# Design review of a nanobody against a Bacteroidota DNA methylase

This site on a DNA methylase from Bacteroidota mixes greasy and charged chemistry. Leucines and aromatic rings lie among lysines, aspartates and glutamates, mostly on helices and loops, so a binder must cover nonpolar surface without stranding charges away from water or a partner.

Target sequence: MKEILTQINGIPIHKNFVENLPYNPKLKALLNEKRKAGILSEVIFWKQVRAKSFHHIDFDRQRIIGNYIVDFYVKKLGLIVEIDGWSHDLKKDYDELRQKYLESLGLKIFRVTDFDVKNNLSVVMKDLENFVVENYGC

Starting nanobody: DVQLVESGGGVVQPGGSLRLSCVASGYPIDVLSVGWYRQAPGKEREKVAHIISPDFTLYADSAKGRFTISRDESKNTVYLQMNSLRPEDTAAYYCRAILLALGRDYWGQGTLVTVSS

Backbone model:
């Protein structure tokens, strides 16, 4: 029986730790720069999840995993939340490789757009509930 | 921010070789996804080769077997070794970098390669 982390809408949510995540320390300075940028959609989302306010789940901001900085990370679930910005001509290749790499580590990725976080936040948060229940519900 | 400075362009005869260099500053090259692009007069810019990750490099069909992209972390430099050059390889060659962590896109100013007899 898997250890229970919390409940969402009466459904128990099991823990799913992912161990031995790669970490490139050369990204520390960049992490500080990203935090200072204060991207609005990230701030909006953070206000919804900070201080365990989303179903008592603890979210970390801007975690270094390998050569990537993910927007939000839930260590007790192995769950990444990504807020997608605008694309460039290599976005498909970049996104595919980023996703394949992170998933190869045993992580799951919940992806939303910057637009939806800014304009459809309640839908985003409901979609996140559904994603967590579907992937970690008992 | 990332700054990219290309060098190594010039005039070469068909069948010749050139090695392009791109020196990156601002971040170590091992946190960048780096590549080479080119634009011939009157044509759209096209990918030549790009190191997406340590285990994944993309080459245009026109470059496969003739061009090799590589990097030297100690010099923070990306190279494009161009062999068996043809007149249709004549173009401005641009270095491009994507900061992997953030997906930010950076371009150099370019270096001119002319292949003619």

All structures and outcomes here are predictions, untested by experiment. Numbering runs sequentially along each chain, not by an antibody scheme. Target residues are marked as such, and all others belong to the nanobody. The parent is the best design at the start of each round.

Round 1. The CDR3 mutation p.Gly103Lys ties with the parent in silico and is dropped. Glycine's backbone hydrogen bonds to target His88 and Tyr94 give way to lysine salt bridges with target Asp71 and Glu82 and packing against target Trp86 and Tyr94. The gains and losses may cancel.

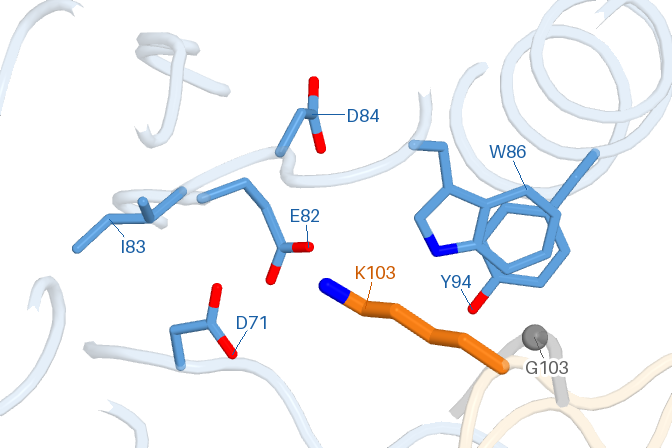
Mutation p.Gly103Lys near target Asp71, Glu82, Trp86 and Tyr94, with the old residue gray, the new orange and the target blue. These views use one predicted model apiece and draw its polar contacts as dashes; a bond that most other predictions lack is treated as absent in the text.

Round 2. With p.Phe56Leu in CDR2, computed performance is essentially unchanged, and the parent stays. Both side chains rest against target Leu97, a nonpolar contact that apparently does not require a ring.

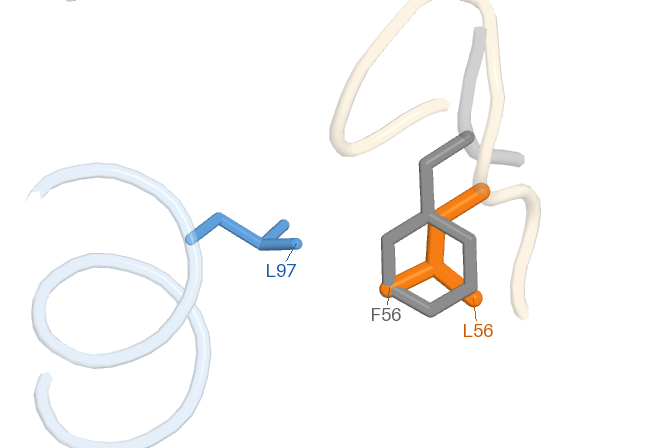
Mutation p.Phe56Leu beside target Leu97.

Round 3. The CDR2 mutation p.Leu58Asn outperforms the parent in silico and is kept. Leucine only grazes target Asp93, whereas the amide hydrogen-bonds to it. Arg96 also gains a bond to the backbone of target Leu90, while Pro28 leaves target Lys26. The new polar pairings plausibly help in this setting.

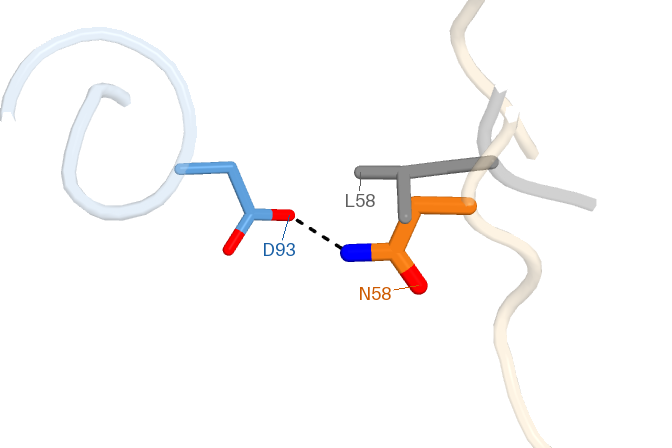
Mutation p.Leu58Asn beside target Asp93.

Round 4. Together, p.Val31Ile, p.Phe56Tyr and p.Leu100Trp outperform the parent in silico, and all carry forward. In a shifted pose, Ile31 of CDR1 packs against target Leu27 and Leu30, where valine made only glancing contacts. Tyr56 keeps target Leu97 and adds target Asp93. Leu100 lay against target Asn67, Tyr68 and Tyr94; the broad indole instead spans target Trp86, His88, Leu90, Lys91 and Tyr94. Fuller packing may outweigh the loss of some polar bonds, though no single mutation can take the credit.

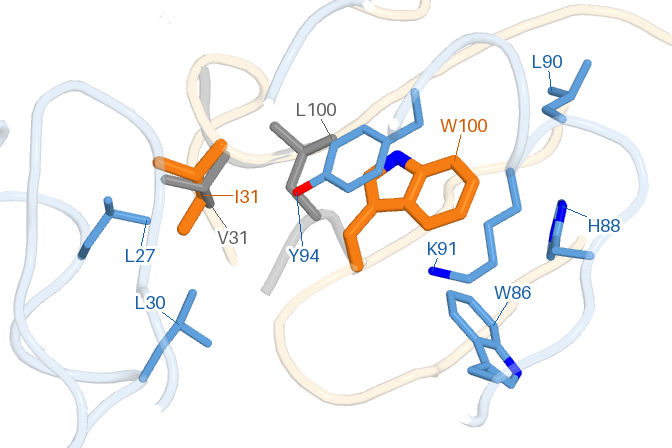
Mutations p.Leu100Trp and p.Val31Ile near target Leu27, Leu30, Trp86 and Tyr94, with the old binder overlaid on the new pose.

Round 5. Combining p.Ile31Leu, p.Ile52Val and p.Leu102Tyr underperforms badly in silico, so the parent stands. No reliable pose emerges. In the parent, Ile31 meets target Leu27 and Leu30, Ile52 meets target Leu90, Asp93, Tyr94 and Leu97, and Leu102 meets target Leu30, Glu33 and Lys34. The replacements remain largely hydrophobic, suggesting that shape matters.

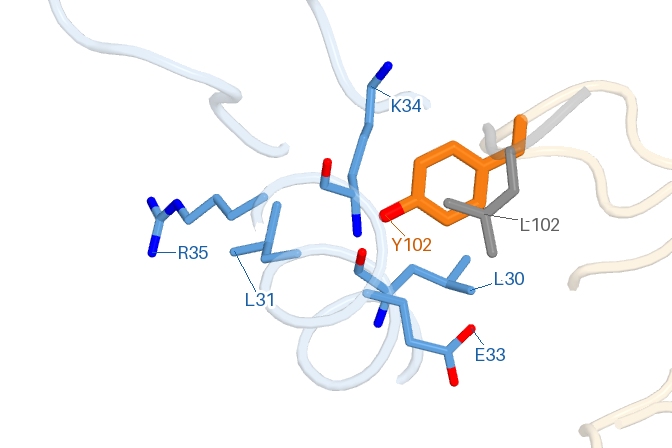
Mutation p.Leu102Tyr, overlaid on the parent's pose, near target Leu30, Glu33 and Lys34.

Round 6. A variant with p.Ile52Lys, p.Tyr56His and p.Leu99Phe greatly underperforms in silico and is discarded. Its placement is uncertain. Lysine may bring an unwelcome charge between target Leu90 and Leu97, but the packing of Tyr56 on target Leu97 and of Leu99 on target Leu30 is also at stake.

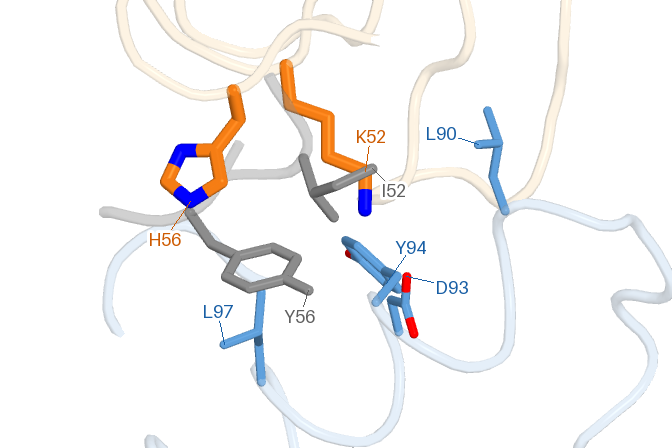
Mutations p.Ile52Lys and p.Tyr56His near target Leu90, Asp93, Tyr94 and Leu97.

Round 7. The set p.Tyr27Phe, p.Trp100Val and p.Leu102Glu underperforms by a wide margin in silico and is dropped. Without a dependable pose, the causes are conjecture. Phenylalanine lacks the hydroxyl that bonds to target Glu33, valine cannot cover the indole's footprint, and Glu102 could repel target Glu33.

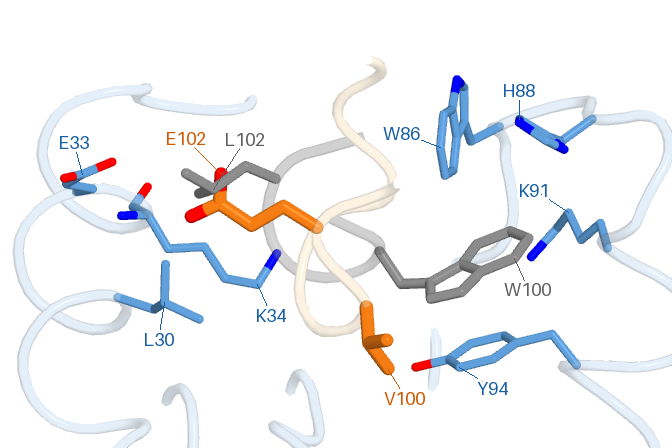
Mutations p.Trp100Val and p.Leu102Glu, overlaid on the parent's pose, near target Glu33, Lys34, Trp86 and Tyr94.

Round 8. With p.Pro28Tyr, p.Asn58Leu, p.Gly103Lys and p.Asp105Glu, the design outperforms in silico and becomes the parent. Tyr28 takes over proline's contact with target Lys26. Lys103 settles against target Trp86, and the longer Glu105 hydrogen-bonds to target His88, both formerly faint contacts. Leu58 trades the hydrogen bond to target Asp93 for packing, so asparagine is dispensable here. Lys103 was neutral alone, and its value may depend on pose and neighbours.

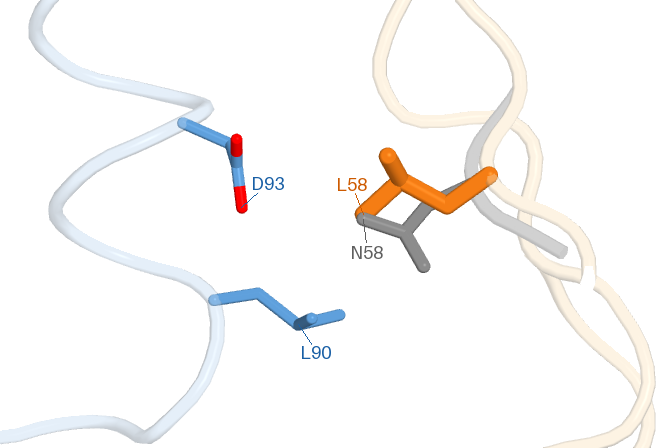
Mutation p.Asn58Leu near target Leu90 and Asp93.

Round 9. Introducing p.Asp30Glu, p.Tyr56Pro and p.Leu102Phe makes the design underperform sharply in silico, and none is retained. Glu30 preserves the salt bridge to target Lys26 and Phe102 keeps leucine's partners, but proline gives up most of tyrosine's contact with target Asp93 and Leu97. The pose moves, and His50 and Ile52 leave target Leu90. Disturbed CDR2 packing may be the cost, despite new polar contacts.

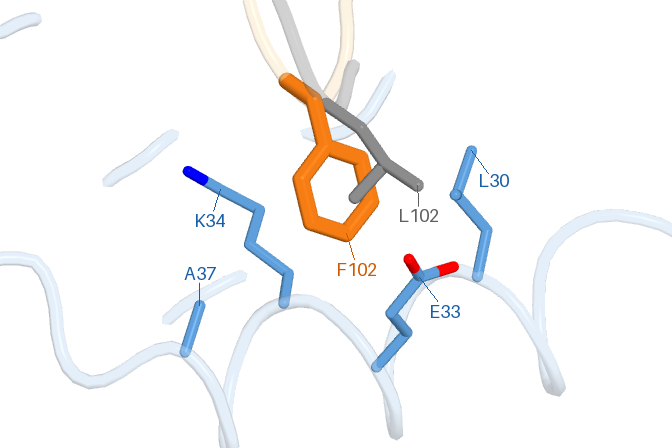
Mutation p.Leu102Phe near target Leu30, Glu33 and Lys34.

Round 10. The combination of p.Tyr28Phe, p.Asp30Thr and p.Trp100Gln underperforms in silico and is set aside. Phe28 still lies against target Lys26, but neutral Thr30 forfeits the salt bridge to it. Gln100 retains only target Trp86 and Tyr94, and Arg96, Ile98 and Glu105 lose contacts with target His88. Either region could account for the decline.

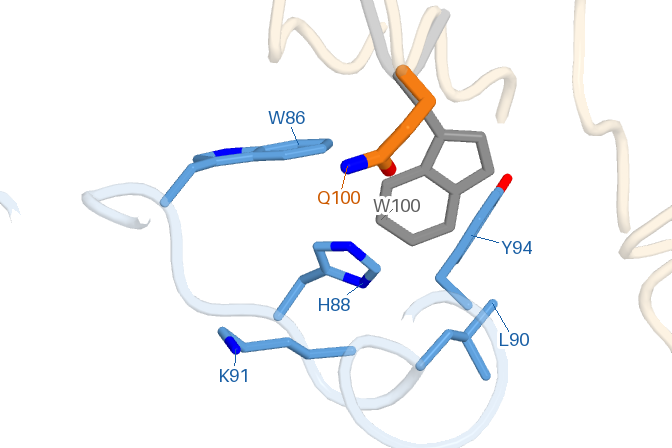
Mutation p.Trp100Gln near target Trp86, His88 and Tyr94.

Round 11. Jointly, p.Ile31Thr, p.Tyr56Phe and p.Trp100Phe underperform heavily in silico, leaving the parent in place. The binder repositions: Thr31 loses target Leu30, Phe56 slides to target Lys100, Tyr101 and Ser104, and Phe100 sits against target Tyr68, Tyr94 and Arg98. A smaller ring may be unable to hold the loop around target His88.

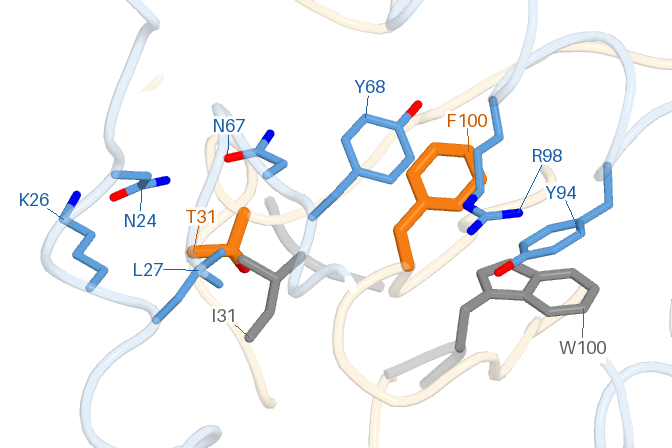
Mutations p.Trp100Phe and p.Ile31Thr near target Lys26, Leu27, Tyr68 and Tyr94.

Round 12. Carrying p.Tyr28Trp, p.Ile31Asn, p.Leu102Asn and p.Lys103Met, the variant severely underperforms in silico and is rejected. It cannot be placed with confidence. Polar amides replace aliphatic groups that covered target Leu30, a plausible penalty, though the changes facing target Lys26 and Trp86 may contribute.

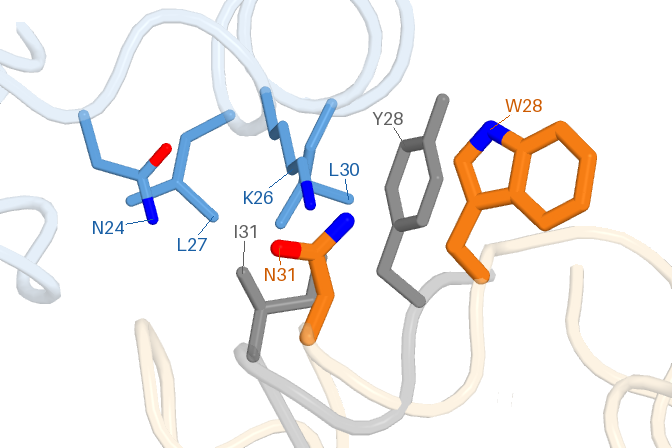
Mutations p.Ile31Asn and p.Tyr28Trp near target Lys26, Leu27 and Leu30.

Round 13. The mutations p.Tyr28Arg, p.Tyr56Leu, p.Ile98Leu and p.Glu105Pro together underperform greatly in silico and go no further. Arg28 loses contact with target Lys26, perhaps through charge repulsion. Leu56 keeps target Leu97 but not target Asp93, and Pro105 lacks the hydrogen bond to target His88. Leu98 retains isoleucine's partners, so the contacts point more toward the other mutations.

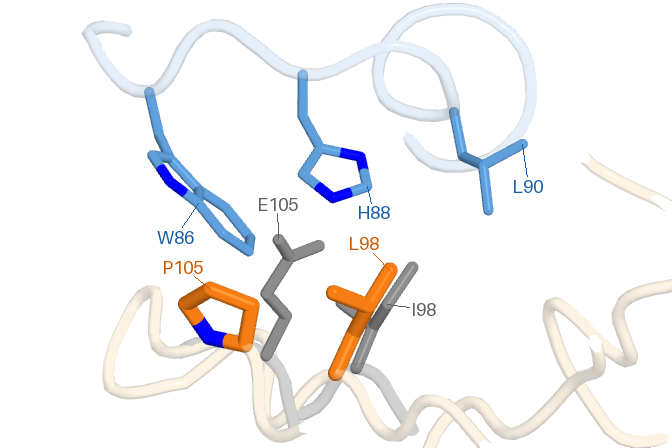
Mutations p.Ile98Leu and p.Glu105Pro near target Trp86, His88 and Leu90.

Round 14. In CDR3, p.Arg96His, p.Trp100Tyr and p.Arg104Ile yield a design that underperforms steeply in silico, and the parent remains. Removing the arginines removes salt bridges to target Asp89 and Glu33. Tyr100 meets target Tyr68 and Tyr94, abandoning the loop that tryptophan covered, much as phenylalanine did. Both kinds of loss probably matter.

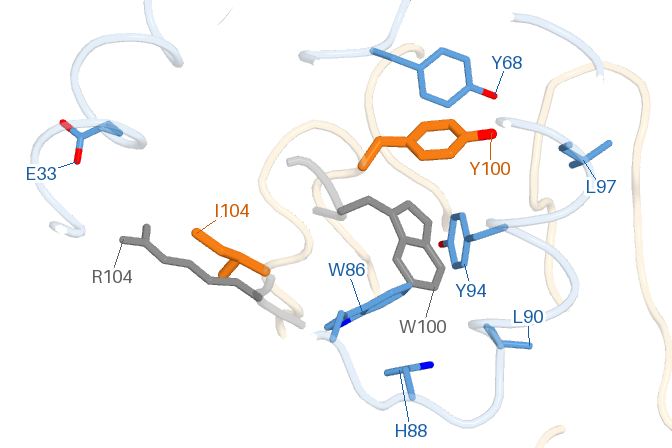
Mutations p.Trp100Tyr and p.Arg104Ile near target Glu33, Tyr68, Trp86 and Tyr94.

Round 15. A design with p.Asp30Glu, p.Ser53Gly and p.Thr57Asn outperforms the parent in silico and replaces it. Glu30 maintains the salt bridge to target Lys26, position 53 still skims target Leu97, and position 57 has no stable partner, so direct contacts explain little. Elsewhere, Tyr56 gains a hydrogen bond to target Asp93, Ile31 exchanges target Leu30 for target Asn67, and Ile52 exchanges target Leu97 for target Asp93. The loops may be settling differently.

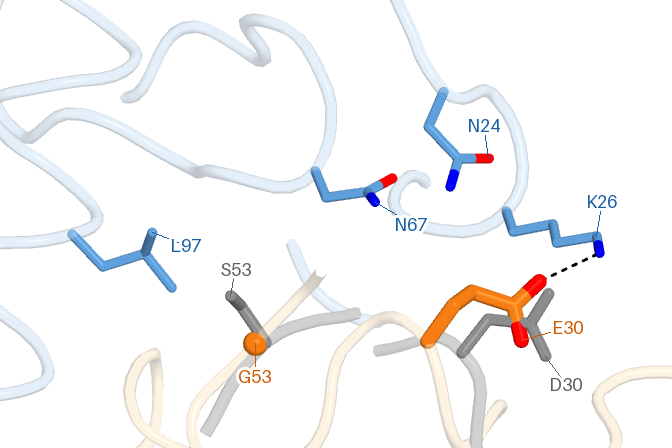
Mutations p.Asp30Glu and p.Ser53Gly near target Lys26, Asn67 and Leu97.

Round 16. With p.Tyr28Ser, p.Ile52Ser, p.Pro54Leu and p.Lys103Gln, the nanobody underperforms drastically in silico, and nothing is kept. No trustworthy pose is found. Small serines probably sacrifice the packing of Tyr28 on target Lys26 and of Ile52 on target Leu90, Asp93 and Tyr94, while losing proline could loosen CDR2.

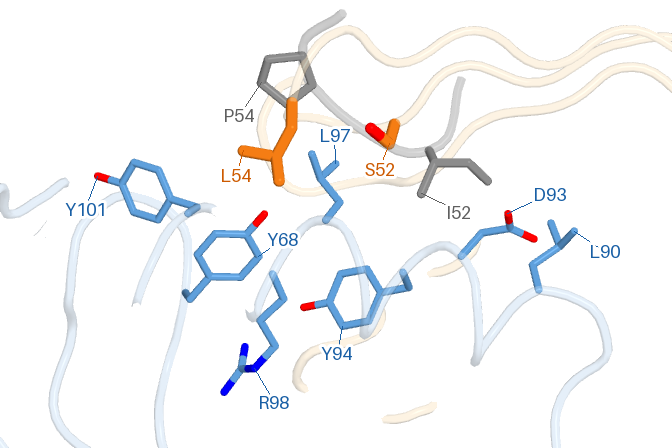
Mutations p.Ile52Ser and p.Pro54Leu, overlaid on the parent's pose, near target Leu90, Tyr94 and Leu97.

Round 17. Taken together, p.Tyr28Gln, p.Ile31Val, p.Leu102Ala and p.Lys103Tyr strongly underperform in silico and are discarded. Gln28, Val31 and Tyr103 all find contacts, but Ala102 loses leucine's hold on target Leu30, Glu33 and Lys34. The pose changes, pulling His50 and Ile52 off target Leu90. Lost nonpolar coverage is a likely cause.

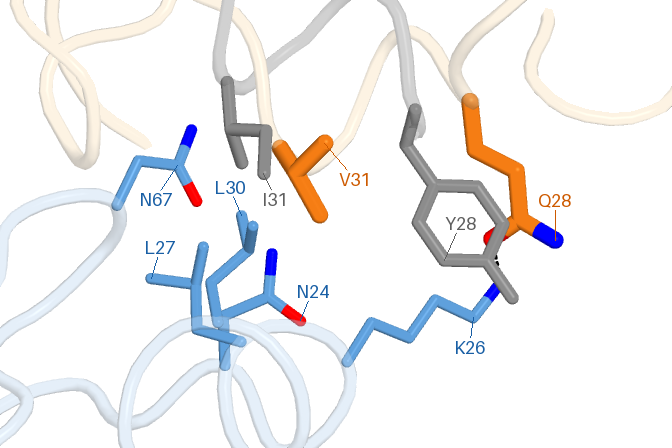
Mutations p.Ile31Val and p.Tyr28Gln near target Lys26, Leu27 and Leu30.

Round 18. The variant bearing p.Ser33Asn, p.Gly53Phe and p.Ala101Tyr underperforms in silico and is not adopted. Position 33 still brushes target Tyr94, and Phe53 reaches target Asn67. Where alanine touched target Leu30, Tyr101 packs against target Lys34, Tyr68 and Ile69 and adds hydrogen bonds. However, Tyr56 loses target Asp93, suggesting that the added bulk compromises the existing fit.

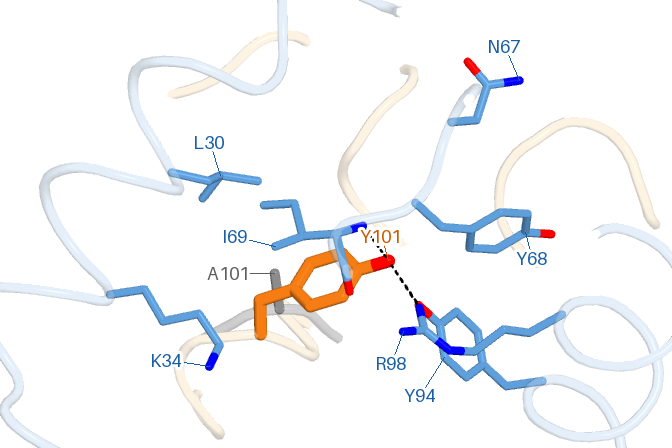
Mutation p.Ala101Tyr near target Lys34, Tyr68, Ile69, Tyr94 and Arg98.

The best design overall comes from round 15 and far outperforms the starting nanobody in silico, with a confidently predicted interface. It carries p.Pro28Tyr, p.Asp30Glu, p.Val31Ile, p.Ser53Gly, p.Phe56Tyr, p.Thr57Asn, p.Leu100Trp, p.Gly103Lys and p.Asp105Glu.

Final sequence: DVQLVESGGGVVQPGGSLRLSCVASGYYIEILSVGWYRQAPGKEREKVAHIIGPDYNLYADSAKGRFTISRDESKNTVYLQMNSLRPEDTAAYYCRAILWALKREYWGQGTLVTVSS

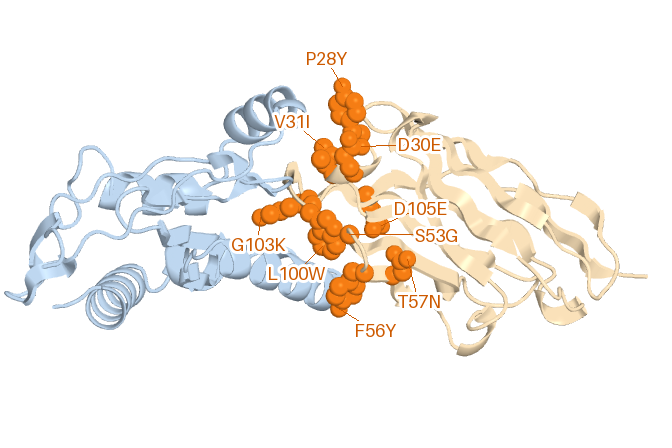
The final complex, with the target pale blue, the binder pale orange and side chains that differ from the start as orange spheres.

The predictions favor closely fitted nonpolar contacts bordered by complementary polar groups, although most of the evidence comes from combined mutations. Tryptophan at 100, supported by Ile98, covers the loop around target Trp86 and His88. Aliphatic Ile31, Leu99 and Leu102 cover the helix bearing target Leu27 and Leu30. His50 and Ile52 meet target Leu90, while Tyr56 offers a ring to target Leu97 and hydrogen bonds to target Asp93 and Glu96. Around these, the favored pattern is an acid at 30 for target Lys26, arginines at 96 and 104 for target Asp89 and Glu33, and glutamate at 105 for target His88.

The predictions disfavor designs with smaller residues at 100, prolines at 56 or 105, or added bulk that displaces existing contacts. Ile31, Ile52 and Leu102 deserve particular caution, since every variant that replaces any of them greatly underperforms in silico, even when the replacement is hydrophobic.